Interviewer: The target is TagH, a bacterial ATP-binding protein involved in teichoic acid export: MSEPPVQVTNVSLAYRLARNRAGTFKEFAIQMLRRQVTYEKLWAVQNASFEVHRGEVFALIGPNGAGKTTLMKVVARVLPPTDGRVIVRGSLAPMISLGAGFNPELTGYENIVLYGTLLGRDPQDMRESAARISEWGGLNGFMDVPVRSYSSGMLARLGFSIASDIDPDVLVVDEVLAVGDEEFQHKSFDRMQAMMSAGTAVLLVTHQLDKVLDMADRVLWLDKGRVKMIGEPEEVVGLYRESVR

The starting design is a 75-residue minibinder: MEDKKLIEKKINKYGNALEIYKNEDGEFTAWIILKEKDGSIDEKSKTDKDRVKAIKKAAKAFKKYEDGELEELLE

The predicted pose of the binder on its target:
Amino acid sequence: MSEPPVQVTNVSLAYRLARNRAGTFKEFAIQMLRRQVTYEKLWAVQNASFEVHRGEVFALIGPNGAGKTTLMKVVARVLPPTDGRVIVRGSLAPMISLGAGFNPELTGYENIVLYGTLLGRDPQDMRESAARISEWGGLNGFMDVPVRSYSSGMLARLGFSIASDIDPDVLVVDEVLAVGDEEFQHKSFDRMQAMMSAGTAVLLVTHQLDKVLDMADRVLWLDKGRVKMIGEPEEVVGLYRESVR
Amino acid sequence: MEDKKLIEKKINKYGNALEIYKNEDGEFTAWIILKEKDGSIDEKSKTDKDRVKAIKKAAKAFKKYEDGELEELLE
Repeated sequence: MSEPPVQVTNVSLAYRLARNRAGTFKEFAIQMLRRQVTYEKLWAVQNASFEVHRGEVFALIGPNGAGKTTLMKVVARVLPPTDGRVIVRGSLAPMISLGAGFNPELTGYENIVLYGTLLGRDPQDMRESAARISEWGGLNGFMDVPVRSYSSGMLARLGFSIASDIDPDVLVVDEVLAVGDEEFQHKSFDRMQAMMSAGTAVLLVTHQLDKVLDMADRVLWLDKGRVKMIGEPEEVVGLYRESVR
Repeated sequence: MEDKKLIEKKINKYGNALEIYKNEDGEFTAWIILKEKDGSIDEKSKTDKDRVKAIKKAAKAFKKYEDGELEELLE
């Protein structure tokens, strides 16, 4: 395995937060006029490095606020890191930010090609797949309509249908994802399970440690934005549980 | 929440992209995104107070930078 589907190298991401928060808009405005607002750098992720291999389920664990969601969003190309390098080889199914790449002025058909291309698919393949994607998403009859006219449920269904059209090389999933109405949620959950079983490289974020022990091949423990350890699920989860006693 | 604002986005004839963000402190983050024919994405970000330095730091590690394929993005 010389080229892992996911390679993350020294990724850091900082947010800026106002350090001396004003309690009202008036107080904030006064601080701005007097240049008294100061900002504190908050490192959500610091120098994270890891790889996800083909057919591997790689799970992120850690306390709330440890940087799991931020790191997942960086790999899914939702957020630029402050510094670092990310390589995703092949197609990506980012089950955490469906539809973020749509152009609202383009039709459903045009957005299938646009978004599929952003996810690493060939534009011609997307054109040929459009009818299948439309039918699977329950969007027949809307493909000539600009997506600014779609309901939020239609946008979610379109995004998931594009991202899950074929088995991806890389799947990024947050266990709590809910897409569309109840009927579509069952269908989309089954599709996600199929992709995970197909030998896809999987980056999984979940708070359910029993699922990590059942599903993951390797586990990365994030603590305060830093990689504390990477290893076998039983060892890492065991040490993590002892750390939170 | 997010404090970075996108201030520039360019795509060259090779399909490679540069996005430049600026935060509240005036630092620039250069996000260079290389798209390969097989759909693979190789991306690098660097942050610096100087826009040109952020871009050059982000670009230097790529073979395409050595081949001149990033030139239109780096102007």

Where do they meet?

Designer: The binder's fourth strand, from Ser40 to Thr47, pairs with the target's backbone along Thr82 to Val88. Other binder residues reach the target's Arg16, Arg77 and Pro80. All structures and outcomes here come from prediction rather than measurement, so real binding may differ. Each trial is compared with the parent, the best design up to that point.

Interviewer: What does tyrosine in place of the binder's Ser45 do?

Designer: Ser45 lies against the target's Pro81, hydrogen bonds to its backbone, and pairs backbone to backbone with the target's Gly84. The substitution is predicted to be deleterious. The variant has no reliable placement on the target, but a bulky ring probably cannot reproduce serine's short hydrogen bond.

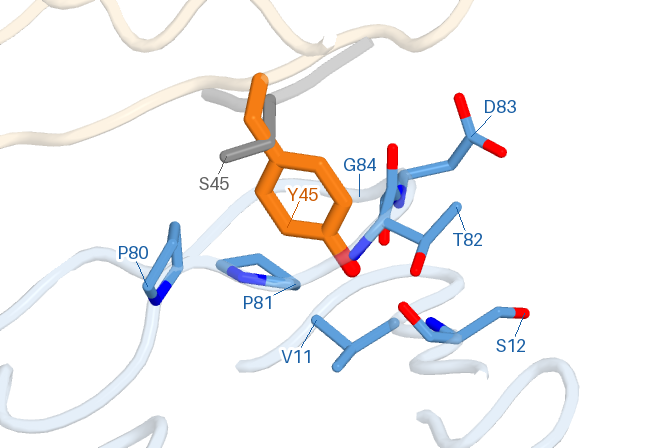
Tyrosine in place of Ser45, laid onto the parent's pose near the target's Pro80, Pro81 and Gly84, with the old side chain gray, the new one orange and target residues blue. Here and below, any dashes link polar atoms that lie close in one sampled model; some don't hold up in repeat predictions, and the text doesn't count them.

Interviewer: And leucine in place of Ile41, on the same strand?

Designer: Ile41 rests against the target's Arg77 and pairs with the backbone of the target's Val88. This variant is predicted to bind more weakly, and how it sits is uncertain. Isoleucine branches next to the backbone, which favors strands, so leucine may support the pairing less well.

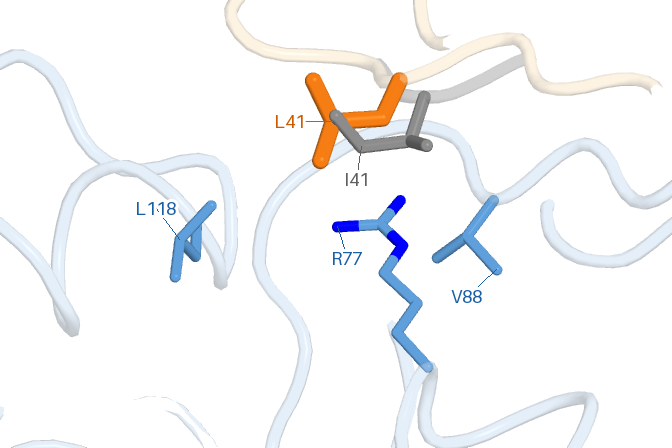
Leucine in place of Ile41, with the target's Arg77, Val88 and Leu118.

Interviewer: What about alanine in place of the binder's Val52?

Designer: Val52 is in the first helix and makes no lasting contact with the target. Alanine is expected to enhance affinity, and this design becomes the parent. Ala52 makes no lasting contact either, so the interface doesn't explain the gain. Alanine suits helices better than valine and may steady the fold.

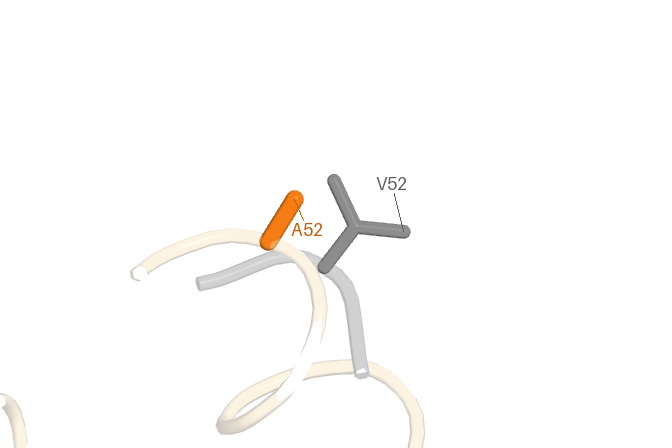
Alanine in place of Val52, with no target residue close enough to draw.

Interviewer: How does glutamate in place of the binder's Lys4 fare?

Designer: From the N-terminal loop, Lys4 hydrogen bonds to the target's Thr82 and Ala14 backbone. The variant is expected to be a weaker binder, so Lys4 stays. No dependable complex emerges. Glutamate reverses the charge and cannot donate hydrogen bonds as lysine does, which may account for the loss.

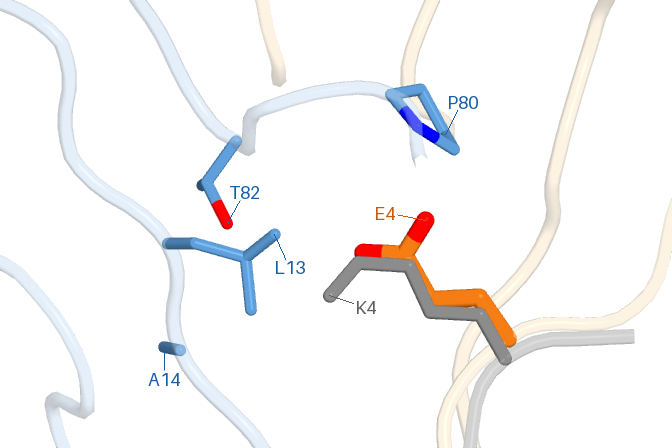
Glutamate in place of Lys4, with the target's Leu13, Ala14, Pro80 and Thr82.

Interviewer: Suppose proline goes in place of the binder's Ala61.

Designer: Ala61 is a loop residue with no consistent target contact. Proline is predicted to be beneficial and is carried forward alongside Ala52. It grazes the target's Arg85, while the binder's Lys44 settles against the target's Gly84 and its Lys4 loses the bond to the target's Ala14. Proline restricts the backbone, so a stiffer loop may matter more than these small shifts.

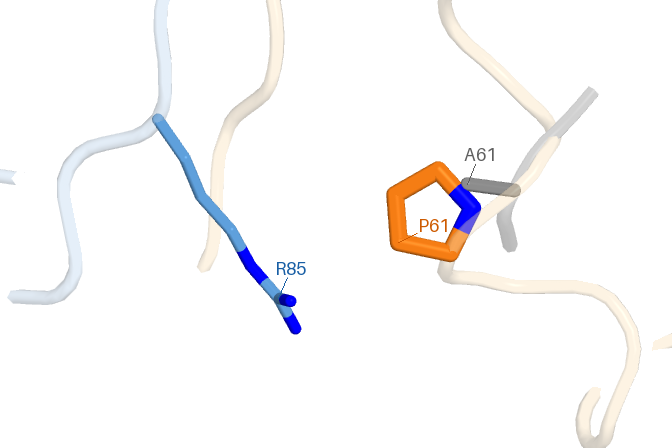
Proline in place of Ala61, with the target's Arg85.

Interviewer: What happens with isoleucine in place of the binder's Tyr21?

Designer: Tyr21, on the second strand, lies against the target's Pro80. The substitution is expected to reduce affinity. Isoleucine still reaches Pro80, but the binder's Asp3 loses its hydrogen bond to the target's Arg16 backbone. Aromatic faces stack well on proline rings, and a smaller aliphatic side chain probably covers this one less well.

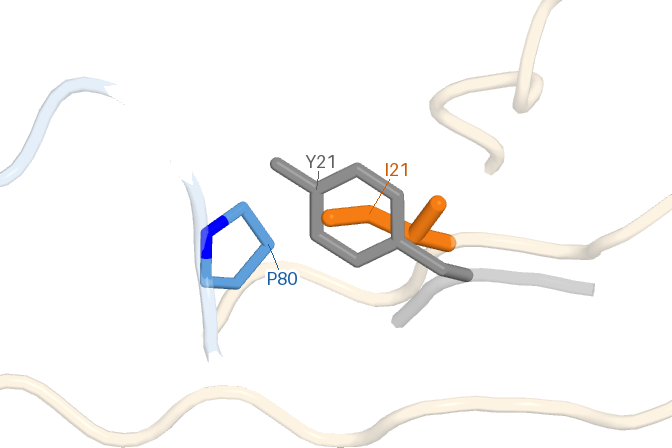
Isoleucine in place of Tyr21, with the target's Pro80.

Interviewer: And asparagine in place of the binder's Asp42?

Designer: Asp42, in the pairing strand, forms a salt bridge with the target's Arg85 and contacts its Ile87. The variant is predicted to bind far more weakly, and its position on the target is unresolved. Asparagine has nearly the same shape but no charge, which points to the salt bridge as an anchor.

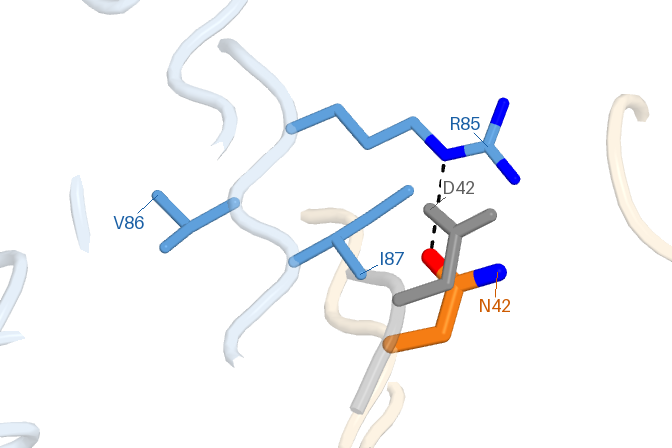
Asparagine in place of Asp42, with the target's Arg85, Val86 and Ile87.

Interviewer: What does arginine in place of the binder's Lys46 do?

Designer: Lys46, further along that strand, only brushes the target's Thr82 and Asp83. The change is predicted to be neutral, and the parent stands. Arginine's contact is just as light. The binder's Lys4 and Ser40 regain hydrogen bonds to the target's backbone, while its Lys44 leaves the target's Gly84. Either positive side chain seems to serve.

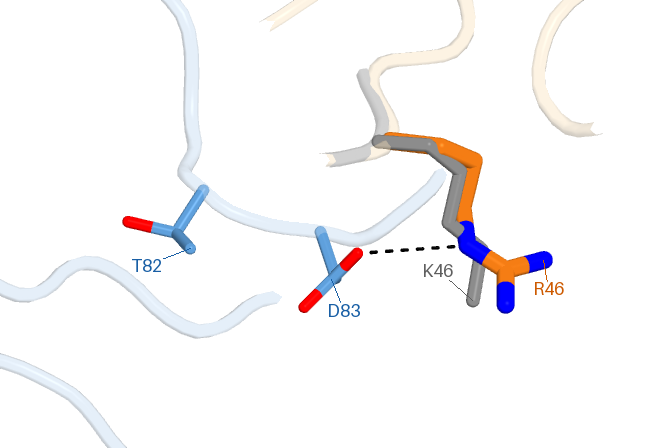
Arginine in place of Lys46, with the target's Thr82 and Asp83.

Interviewer: How about asparagine in place of the binder's Lys35?

Designer: Lys35 is on the third strand, without a persistent target contact. Asparagine is predicted to be deleterious. It forms no such contact either, so the cause is unclear, though asparagine is generally a poor strand former.

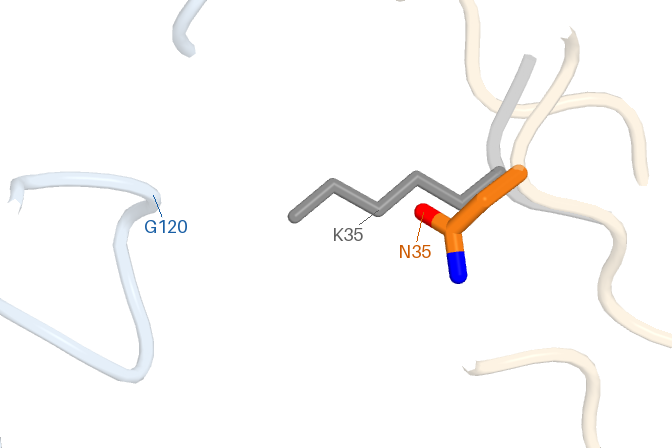
Asparagine in place of Lys35, with the target's Gly120.

Interviewer: And leucine in place of the binder's Phe62?

Designer: This loop residue skims the target's Arg85. Affinity is expected to stay about the same, and the substitution isn't kept. Leucine skims Arg85 too, and the binder's Lys44 loses contact with the target's Gly84. The aromatic ring apparently adds little here.

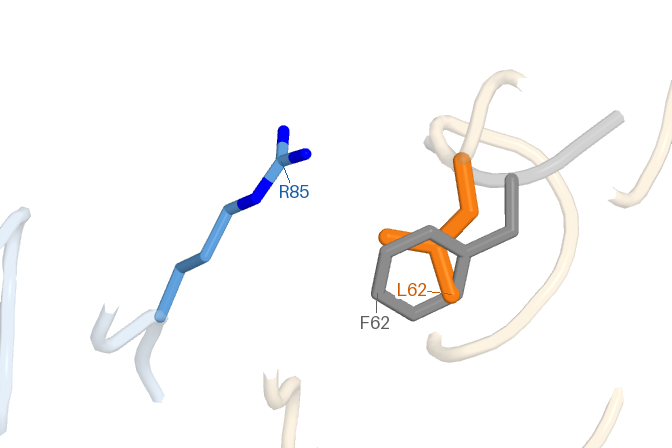
Leucine in place of Phe62, with the target's Arg85.

Interviewer: What does tyrosine in place of Ser45 do in the parent with Ala52 and Pro61?

Designer: Here Ser45 has the same hydrogen bonds and touches the target's Pro81 and Asp83. The variant is expected to be a much weaker binder. Tyrosine contacts the target's Pro80, Pro81 and Asp83 and keeps the Gly84 pairing, but the hydrogen bond to Pro81 is gone. The binder's Glu43 loses side-chain contact with the target's Val86. At the target's Arg16, the binder's Glu24 gains a salt bridge, while its Glu27 loses one and its Asp25 packs less closely. Both tyrosine trials suggest that this spot needs a small hydrogen bond donor.

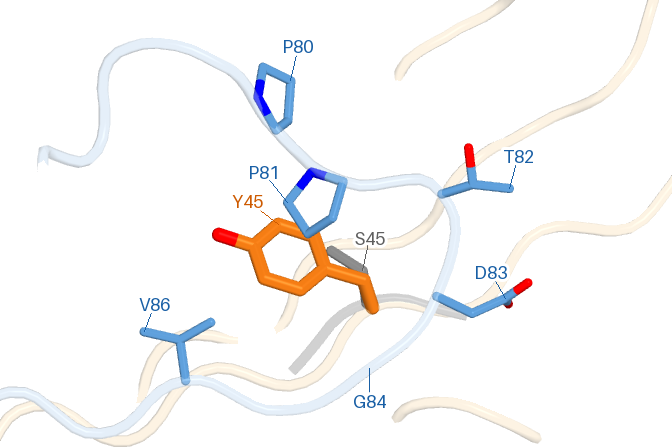
Tyrosine in place of Ser45, with the target's Pro80, Pro81, Asp83, Gly84 and Val86.

Interviewer: What about serine in place of the binder's Glu43?

Designer: Glu43 lies against the target's Arg77 and Val86 and pairs with the Val86 backbone. With serine, the design is predicted to bind more tightly, and it becomes the parent. Ser43 gives up the packing but keeps the pairing and adds a side-chain hydrogen bond to the Val86 backbone. The binder's Lys44 loses its contact with the target's Gly84. A short hydroxyl probably fits between the chains better than a long, charged side chain.

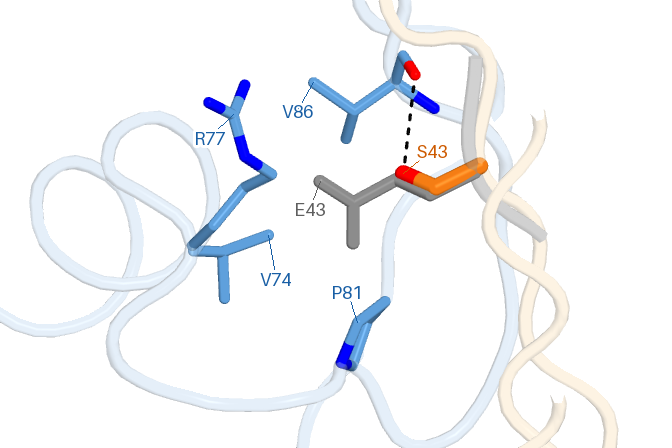
Serine in place of Glu43, with the target's Val74, Arg77, Pro81 and Val86.

Interviewer: How does tyrosine in place of the binder's Glu8 fare?

Designer: Glu8, on the first strand, stays clear of the target. Tyrosine is predicted to be neutral and isn't adopted. It also stays clear, which likely explains the result, although the binder's Glu24 slips off the target's Tyr39.

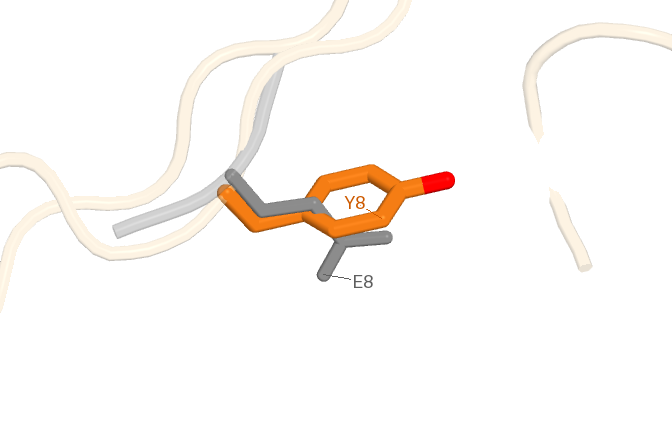
Tyrosine in place of Glu8, with no target residue within drawing range.

Interviewer: And leucine in place of Phe62, now that Ser43 is present?

Designer: Phe62 still just reaches the target's Arg85. The variant is predicted to bind about as tightly as the parent, which is retained. Leucine keeps that faint contact. The binder's Glu27 switches its salt bridge from the target's Arg16 to its Lys41, and the binder's Glu24 leaves the target's Tyr39. These outer contacts seem able to shift at little cost.

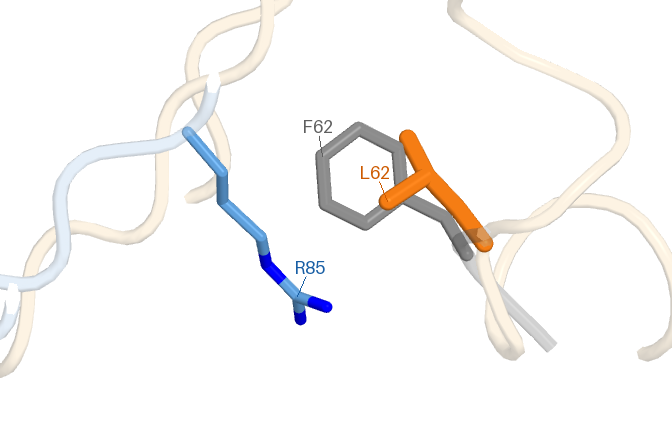
Leucine in place of Phe62 in the Ser43 parent, with the target's Arg85.

Interviewer: What happens with aspartate in place of the binder's Ser40?

Designer: Ser40 opens the pairing strand and rests against the target's Arg89. No real change in affinity is expected, so serine stays. Aspartate keeps that contact and hydrogen bonds to the target's Gly90 backbone. The binder's Lys44 and Pro61 settle against the target's Gly84 and Arg85 respectively, while its Glu24 loses the target's Tyr39. No salt bridge forms with Arg89, which may be why the charge brings nothing.

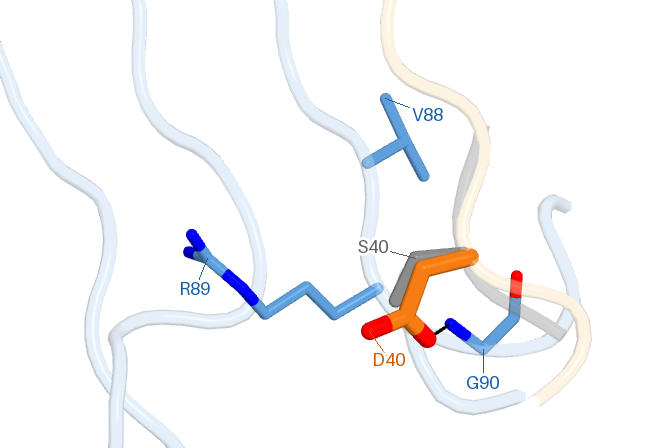
Aspartate in place of Ser40, with the target's Val88, Arg89 and Gly90.

Interviewer: And arginine in place of Lys46 in this parent?

Designer: Lys46 again has only glancing contact with the target's Thr82 and Asp83. The substitution is predicted to be neutral and isn't kept. This time arginine lies against Asp83 and forms a salt bridge with it, and the binder's Glu27 gains one with the target's Lys41. Exposed ion pairs compete with water, so they may add little.

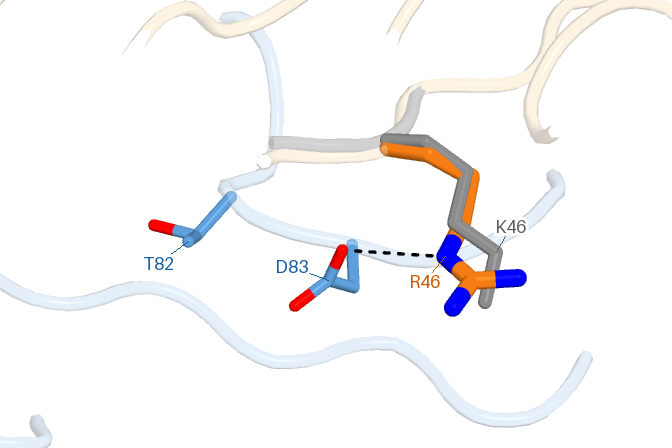
Arginine in place of Lys46 in the Ser43 parent, with the target's Thr82 and Asp83.

Interviewer: Which design comes out best overall?

Designer: The one with alanine in place of Val52, proline in place of Ala61 and serine in place of Glu43. It is predicted to bind far more tightly than the start, with a confidently modelled interface. Its sequence is: MEDKKLIEKKINKYGNALEIYKNEDGEFTAWIILKEKDGSIDSKSKTDKDRAKAIKKAAKPFKKYEDGELEELLE

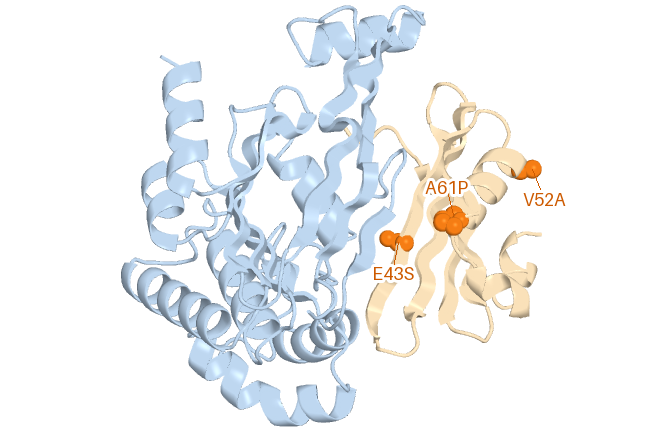
The final complex, with the target pale blue, the binder pale orange and the side chains that differ from the start as orange spheres.

Interviewer: So what does this target want from a binder?

Designer: The predictions favor a strand paired with the target's Thr82 to Val88 through binder positions 41, 43, 45 and 47. Along it, they favor isoleucine at 41, a negative charge at 42 for the target's Arg85, and small serines at 43 and 45 that hydrogen bond to the target's backbone. Beside it, they favor an aromatic ring at 21 over the target's Pro80. The binder's Trp31 also covers that patch, and its Asp3, Asp25 and Glu27 engage the target's Arg16, though these positions are untested. At the margins and beyond, alanine at 52 and proline at 61 are favored, while 8, 40, 46 and 62 tolerate the substitutions tried.

The predictions argue most strongly against bulk at binder position 45 and loss of the charge at 42. They also disfavor glutamate at 4, isoleucine at 21, asparagine at 35 and leucine at 41.